# Substitutions in an antibody Fv against a plant U-box domain

The target was the U-box domain of Arabidopsis thaliana U-box domain-containing protein 16.

Target sequence: NIPADFRCPITLELMRDPVVVATGQTYDRESIDLWIQSGHNTCPKTGQVLKHTSLVPNRALKNLIVLWCRDQKIP

Starting Fv, numbered sequentially along each chain: VH: QVQLQESGPGLVKPSQTLSLTCSFSGFSLSNMFNGVGWIRQPSGKGLEWLAHITHKDVKEYNPSLKSRLTISKDTSKNQVSLKITSVTAADTAVYFCAHLIAGMDIFDYWGQGTLVTVSS VL: DIQMTQSTSSLSASVGDRVTITCRASQSVGNRLNWYQQKPGKAVKLLIYYASTLQSGVPSRFSGSGSGTDYTLTISSLQQEDFATYFCQQSEEVPFTFGQGTKLEIK

Modelled complex:
Amino acid sequence: NIPADFRCPITLELMRDPVVVATGQTYDRESIDLWIQSGHNTCPKTGQVLKHTSLVPNRALKNLIVLWCRDQKIP
Amino acid sequence: QVQLQESGPGLVKPSQTLSLTCSFSGFSLSNMFNGVGWIRQPSGKGLEWLAHITHKDVKEYNPSLKSRLTISKDTSKNQVSLKITSVTAADTAVYFCAHLIAGMDIFDYWGQGTLVTVSS
Amino acid sequence: DIQMTQSTSSLSASVGDRVTITCRASQSVGNRLNWYQQKPGKAVKLLIYYASTLQSGVPSRFSGSGSGTDYTLTISSLQQEDFATYFCQQSEEVPFTFGQGTKLEIK
């Protein structure tokens, strides 16, 4: 019952630190960091080569997830 | 080299539980980017995705069959199991397991398949 | 659920022909469209992923194209070993769904 928009595309688990990659897709930081550290230079969801590996916090999504967790009484 | 092999009972009677095991090598479910999925093909018909399981025991099931399916893994044995309860003739099919690349959601390596016939 | 339709169930062609197999999605799947080859008695083989990216080890005569809802698999010069059934599959959302397959028969 976790909304799909709140789940990391790689792990399908609730994101704890949603970050935006160069393609505009959002992942959990831990997951996408490991993806890149494993030697991949592509966005998993789109297959596009990442122009850079900088990760930008998705604060709007983080806020939505926090509010949803509070409403569902999840720590 | 990634390899997968299915094993199953061959013949199952109606109303019983069908149990399948996928044994694989060349990858480990201890890696978060690996998963194993099950796909079946009834005779003369197309492919139907049944379920998959990934590293942290995240499971996805085909909603049309969800109440009858159970997928599980044994990471140390490099095995994934699928159970289908209350089988009927409609469950007669060749069953495949396949390696899933998590995130990309691609089945890049498949087993050879095992035929399961549901018959009295 | 996203339904995948391969309107041609069987196709006959001669060695050397250019062959096109089509696949249509009931809603957009972007580039999350894969192609597989199935031969009797053999493991299913991934040919194309992300609609147009060729899997390692697949001959260059295979190519994929399309976006949105309409996709094609093309074999530029058909070989005898290409006798097989070809399936498209979307990986945009679960349940992952396949086309019903196109059986390619060599004349």

All structures and binding outcomes here were computed, with no experimental measurements behind them.

## Candidate 1: heavy-chain K56→R/V58→I, light-chain E93→R/V94→T

This variant showed reduced predicted binding relative to the starting design, which remained the current lead. In CDR-H2, R56 added a salt bridge to target E13, while I58 kept valine's contacts with target L12 and E13. Neither CDR-L3 position engaged the target, so the contacts left the decline unexplained.

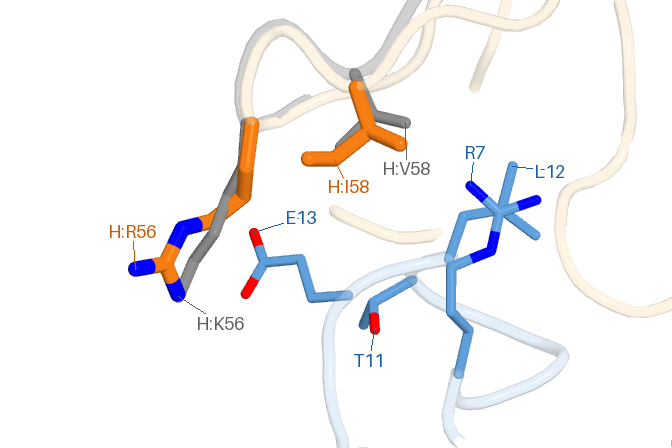
Heavy-chain V58→I/K56→R near target R7, T11, L12 and E13, with old side chains gray, new ones orange and target residues blue. Here and below, any dashes link polar atoms that lie close in one sampled model; the text follows the consensus of the predictions, so the two can differ.

## Candidate 2: heavy-chain M32→T/G103→F, light-chain N31→F/Y50→H

This candidate was predicted to be a far worse binder, and it could not be placed reliably. Previously, heavy-chain M32 had rested against target S31 and L34, and light-chain N31 and Y50 had hydrogen-bonded to the target backbone at T46 and P44. Disturbing these contacts, or crowding the interface at heavy-chain 103, could have been responsible.

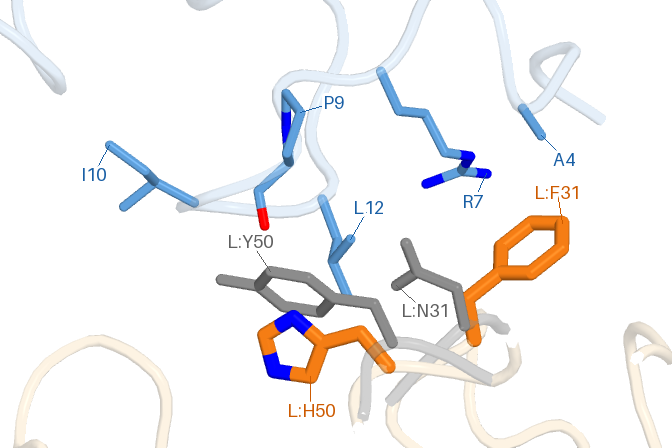
Light-chain Y50→H/N31→F with target A4, R7, P9, I10 and L12, the old binder superimposed on the new pose.

## Candidate 3: heavy-chain S30→D/I101→S, light-chain E93→S

The binder with these substitutions roughly matched the current lead in predicted binding and was set aside. None of the three positions touched the target consistently, before or after, which probably explained the tolerance.

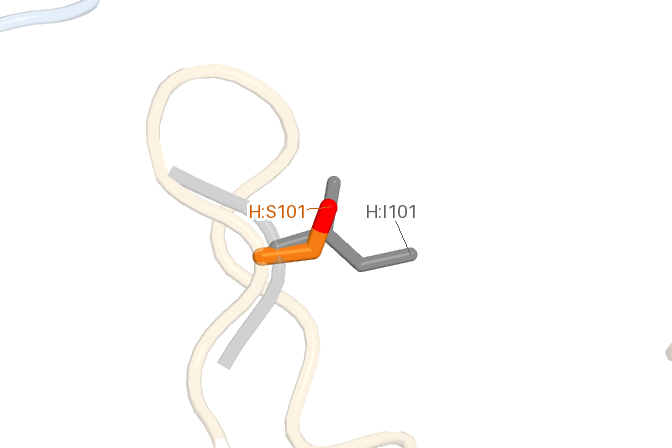
Heavy-chain I101→S, with no target residue close enough to draw.

## Candidate 4: heavy-chain K56→R, light-chain V29→I/T53→R

Predicted affinity was about retained, and the current lead stood. Heavy-chain R56 formed salt bridges with target E13 and E30, and light-chain R53 hydrogen-bonded to the backbone of target G47. Losses elsewhere may have offset these gains, including the bond from light-chain N31 to target T46.

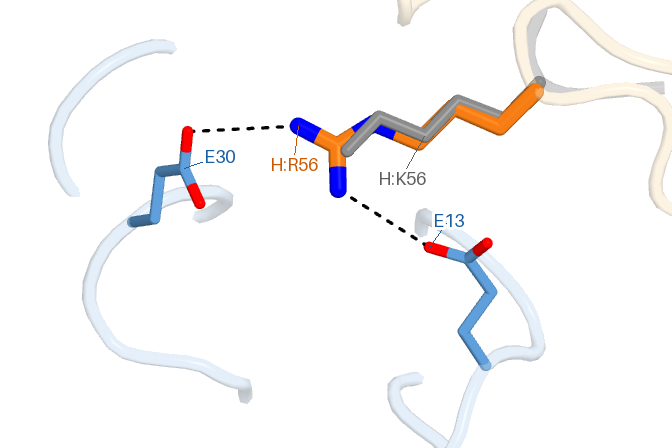
Heavy-chain K56→R with target E13 and E30.

## Candidate 5: heavy-chain A102→F, light-chain N31→W/Y50→D

Following these substitutions, the modelled complex showed severely impaired binding, with no dependable arrangement. Both light-chain residues had bonded to the target backbone, and aspartate lacked the ring that Y50 laid against target T46 and G47. Heavy-chain A102 had only grazed target I10 and W35, where phenylalanine may not have fitted.

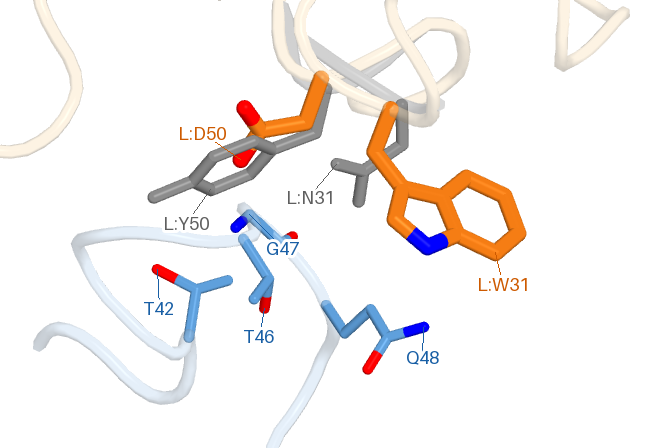
Light-chain Y50→D/N31→W with target T42, T46, G47 and Q48, the old binder superimposed on the new pose.

## Candidate 6: heavy-chain K56→R, light-chain G30→H/T53→R/S91→A

This binder was expected to bind slightly more tightly and became the current lead. The arginines again engaged target E13 and G47, and light-chain N31 again lost its hydrogen bond. Candidate 4 had carried both arginines without benefit, hinting that the other light-chain differences mattered, although neither H30 nor A91 made a lasting target contact.

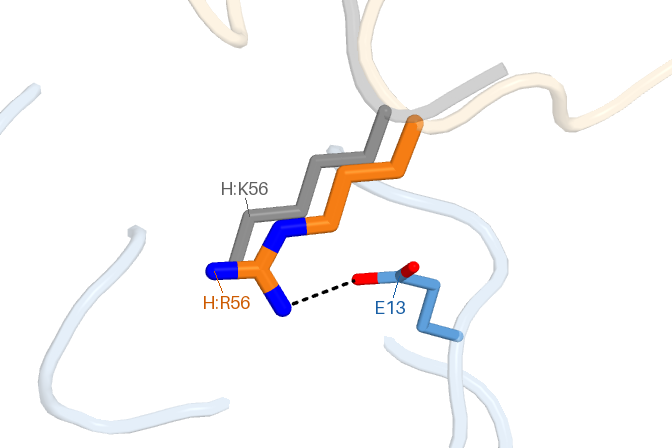
Heavy-chain K56→R with target E13.

## Candidate 7: heavy-chain E60→V/G103→W, light-chain Y50→S

This variant showed sharply reduced predicted binding and no trustworthy placement. Valine removed the charge that had paired heavy-chain E60 with target R7, and serine removed the light-chain Y50 ring. Tryptophan also added bulk where CDR-H3 had skimmed target P9, I10, P44 and K45. Any of these could have contributed.

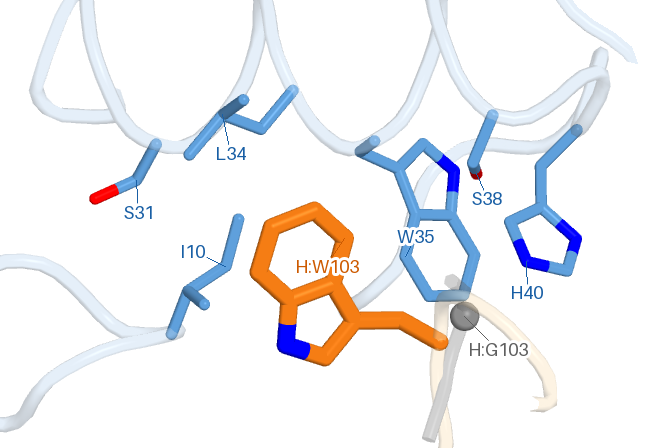
Heavy-chain G103→W with target I10, S31, L34, W35, S38 and H40, the old binder superimposed on the new pose.

## Candidate 8: heavy-chain D105→N, light-chain N31→G/R53→T/A91→G

The prediction marked this as a far worse binder, with an uncertain orientation. Of the replaced residues, only light-chain R53 had held a persistent contact, to target G47. The new glycines may have loosened their loops, or heavy-chain D105 may have supported the shape of CDR-H3.

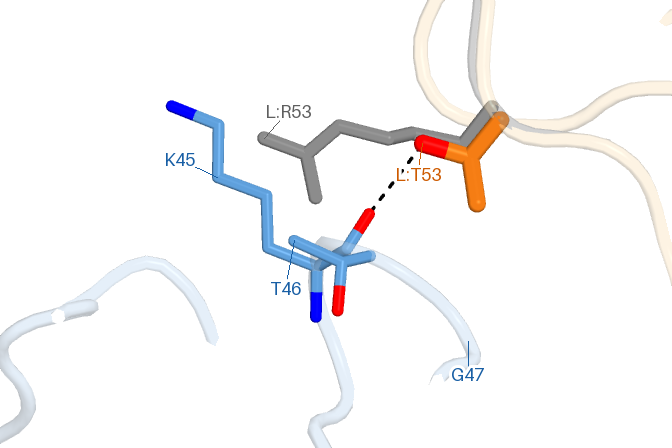
Light-chain R53→T with target K45, T46 and G47, the old binder superimposed on the new pose.

## Candidate 9: heavy-chain G103→Q, light-chain Y50→L/R53→N

This binder fell far below the current lead in predicted binding and had no reliable docking position. Both CDR-L2 residues had hydrogen-bonded to the target backbone, at P44 and G47, a role leucine's side chain could not fill. Heavy-chain G103 was again enlarged alongside them, leaving the effects inseparable.

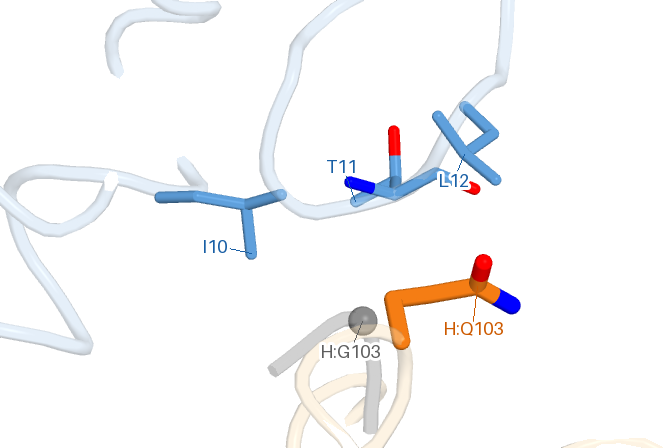
Heavy-chain G103→Q with target I10, T11 and L12, the old binder superimposed on the new pose.

## Candidate 10: heavy-chain S30→T/D105→N, light-chain R53→T

Predicted affinity was greatly diminished, and the complex was poorly defined. Light-chain T53 had been tolerated in the starting design, as had a change at heavy-chain 30 in candidate 3. Suspicion therefore fell on heavy-chain D105→N, shared with candidate 8. The aspartate's charge may have organized the binding loops without touching the target.

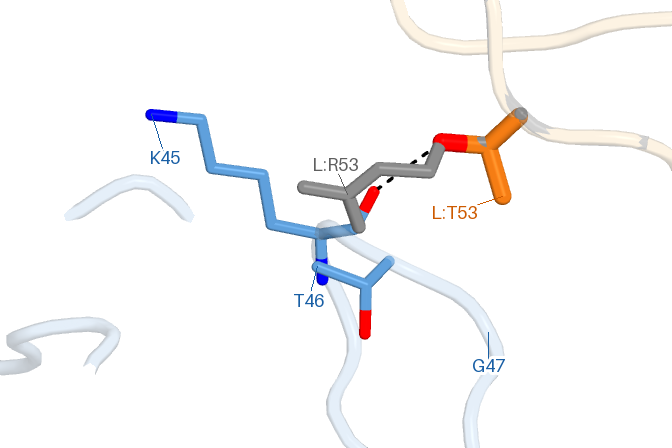
Light-chain R53→T with target K45, T46 and G47, the old binder superimposed on the new pose.

## Candidate 11: heavy-chain R56→K/M104→P, light-chain R53→T

Following these substitutions, the complex showed slightly improved predicted binding, making this the current lead. In CDR-H3, P104 lay against target W35 and P44, whereas methionine in the previous lead had reached only W35. That packing, or a stiffer loop, may have outweighed losing the arginines' bonds to target E13 and G47.

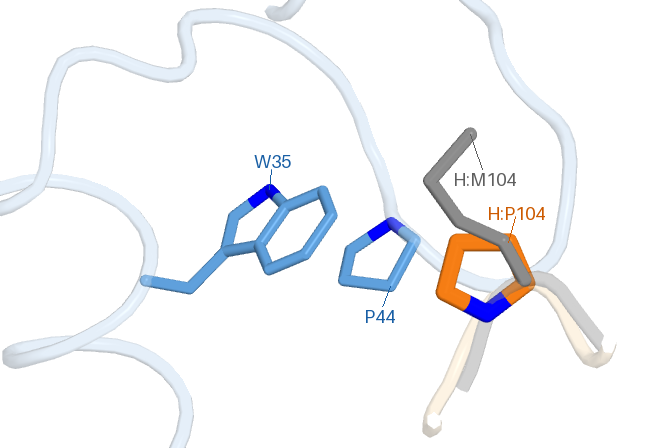
Heavy-chain M104→P with target W35 and P44.

## Candidate 12: heavy-chain F33→N, light-chain R32→G/Y50→L

This binder was expected to bind far less tightly than the current lead, and its position was unresolved. Heavy-chain F33 had covered target I10, L34 and W35, a hydrophobic patch ill suited to asparagine. Light-chain R32 and Y50 had held the target backbone at K45 and P44, so both chains probably lost anchors.

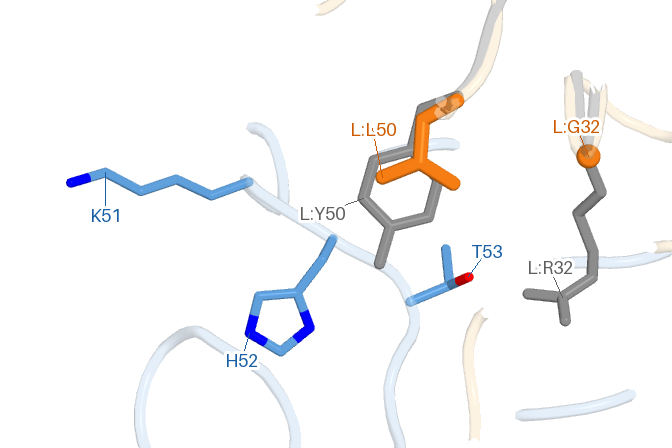
Light-chain Y50→L/R32→G with target K51, H52 and T53, the old binder superimposed on the new pose.

## Candidate 13: heavy-chain F33→L/V58→F/P104→W

This variant showed greatly reduced predicted binding and no convincing complex. Leucine offered the target's hydrophobic patch less surface, while large rings replaced compact residues beside target L12 and E13 and beside W35 and P44. All three replacements were hydrophobic, suggesting that shape mattered too.

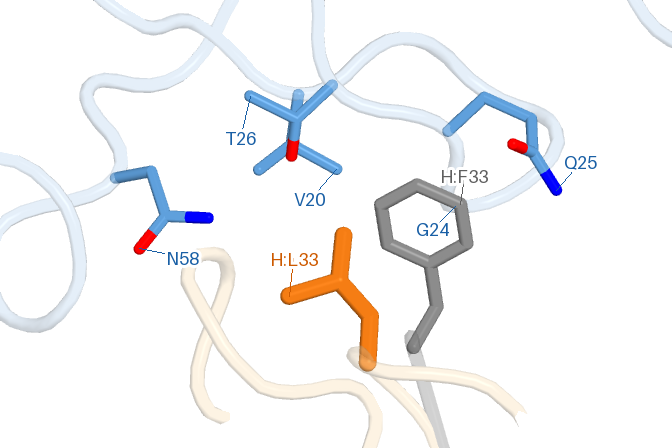
Heavy-chain F33→L with target V20, G24, Q25, T26 and N58, the old binder superimposed on the new pose.

## Candidate 14: heavy-chain F33→Q/K56→N, light-chain Y50→N

This candidate was computed to be a far worse binder, with no secure placement. Polar amides replaced two aromatic contact residues and the lysine beside target E13. Losing the rings' broad packing surfaces was a plausible cause, though neither change was tested alone.

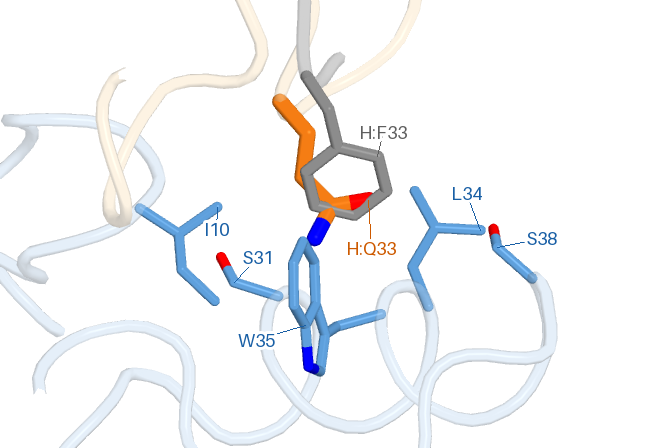
Heavy-chain F33→Q with target I10, S31, L34, W35 and S38.

## Candidate 15: heavy-chain G35→Q/K56→R/P104→M

This binder was predicted to outbind the current lead by a wide margin and replaced it. In CDR-H1, Q35 hydrogen-bonded to the backbone of target I10, which glycine had not reached. Heavy-chain R56 regained its salt bridge to target E13, and M104 kept proline's contacts. Heavy-chain T54 and A102 also settled against target L12 and I10, respectively.

Because candidate 6 had already carried heavy-chain R56 and M104, glutamine was the likeliest contributor, although no variant isolated it.

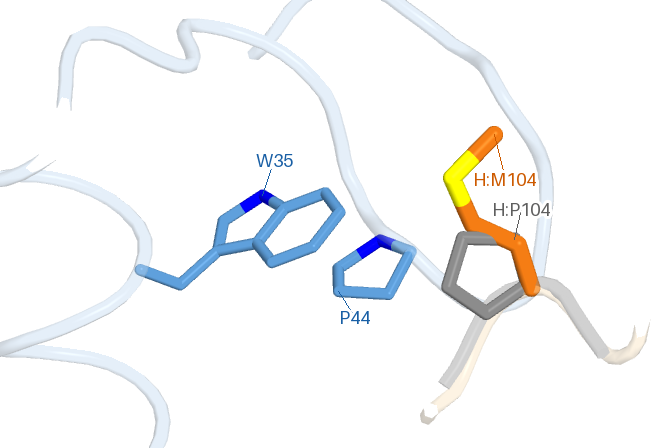
Heavy-chain P104→M with target W35 and P44.

## Candidate 16: heavy-chain I101→E/I106→Y, light-chain H30→G

Predicted affinity was diminished versus the current lead. None of the replaced residues had steadily contacted the target. Heavy-chain E101 now brought a charge to the edge of target W35, and light-chain R32 sat near the similarly charged target K45. Either might have been unfavorable, but the contacts gave no firm explanation.

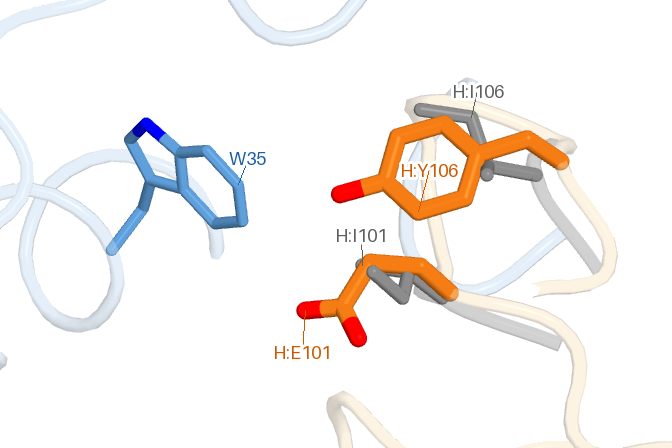
Heavy-chain I101→E/I106→Y with target W35.

## Candidate 17: heavy-chain T54→K/R56→H/G103→Y

Following these substitutions, modelled binding was severely impaired and the geometry uncertain. Lysine introduced a charge where threonine had met target L12, and histidine was a poorer salt-bridge partner for target E13. Tyrosine may have crowded CDR-H3, consistent with the other enlargements of G103.

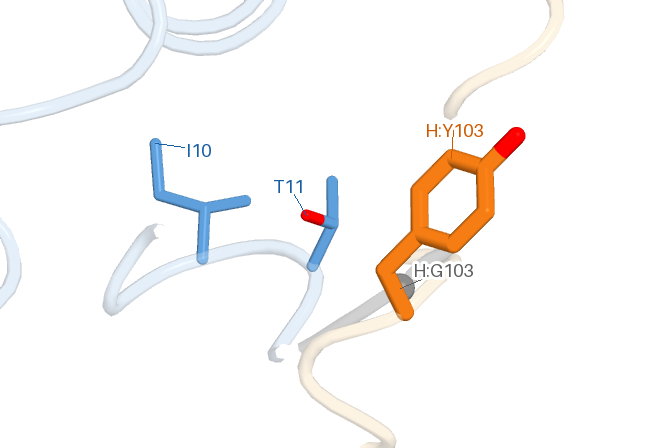
Heavy-chain G103→Y with target I10 and T11, the old binder superimposed on the new pose.

## Candidate 18: heavy-chain M32→I/F33→W/R56→H, light-chain Y50→F

This binder was expected to bind less tightly than the current lead. Heavy-chain I32 added contacts with target I10 and T11, while W33 lost target I10 and reached S38 and H40. Heavy-chain H56 offered target E13 a hydrogen bond in place of the salt bridge. Light-chain F50 still lay against the target loop but, lacking a hydroxyl, no longer bonded to P44. The added packing apparently failed to repay these losses.

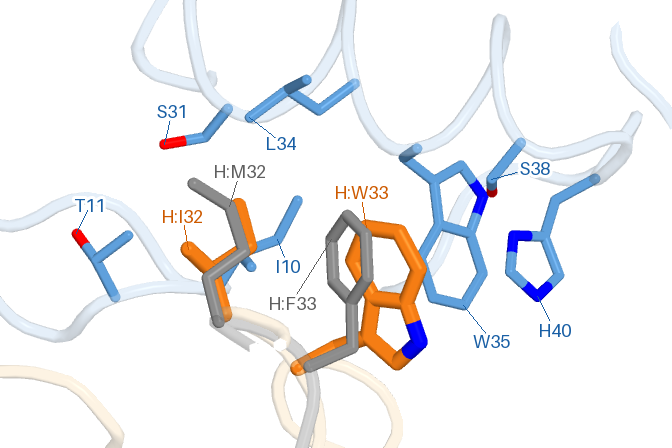
Heavy-chain F33→W/M32→I with target I10, T11, S31, L34, W35, S38 and H40.

## The resulting design: heavy-chain G35→Q/K56→R, light-chain G30→H/S91→A

Candidate 15 was the best overall, with a confidently modelled interface and far better predicted binding than the start.

Final sequence: VH: QVQLQESGPGLVKPSQTLSLTCSFSGFSLSNMFNQVGWIRQPSGKGLEWLAHITHRDVKEYNPSLKSRLTISKDTSKNQVSLKITSVTAADTAVYFCAHLIAGMDIFDYWGQGTLVTVSS VL: DIQMTQSTSSLSASVGDRVTITCRASQSVHNRLNWYQQKPGKAVKLLIYYASTLQSGVPSRFSGSGSGTDYTLTISSLQQEDFATYFCQQAEEVPFTFGQGTKLEIK

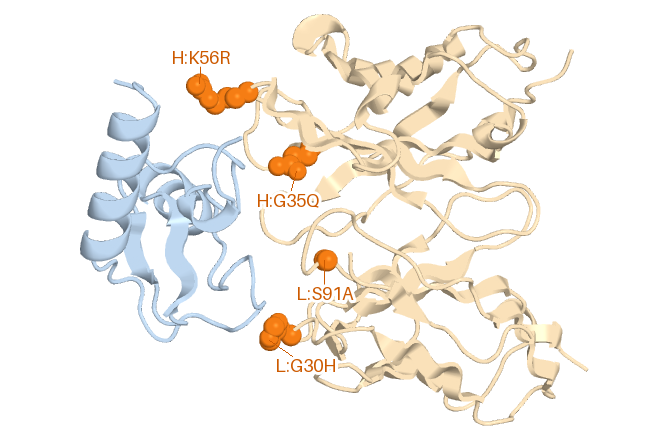
The final complex, with the target pale blue, the binder pale orange and side chains differing from the start as orange spheres.

## What this target wants from a binder

The predictions favored well-fitted hydrophobic side chains around target I10, L34, W35 and P44: heavy-chain M32, F33, a small A102, and methionine or proline at 104. Beside these, compact heavy-chain T54 and V58 covered target L12, while heavy-chain R56 and E60 complemented the charges of target E13 and R7. Lysine also served at 56.

They also favored side chains able to hydrogen-bond to the target's loop backbone: heavy-chain Q35 to I10, light-chain R32 to K45, and light-chain Y50 to P44.

Candidates were disfavored whenever they enlarged heavy-chain G103, neutralized heavy-chain D105, or replaced heavy-chain F33 or light-chain Y50. Those substitutions always came with others, so their individual costs remained inferences, but the predictions favored leaving all four positions alone.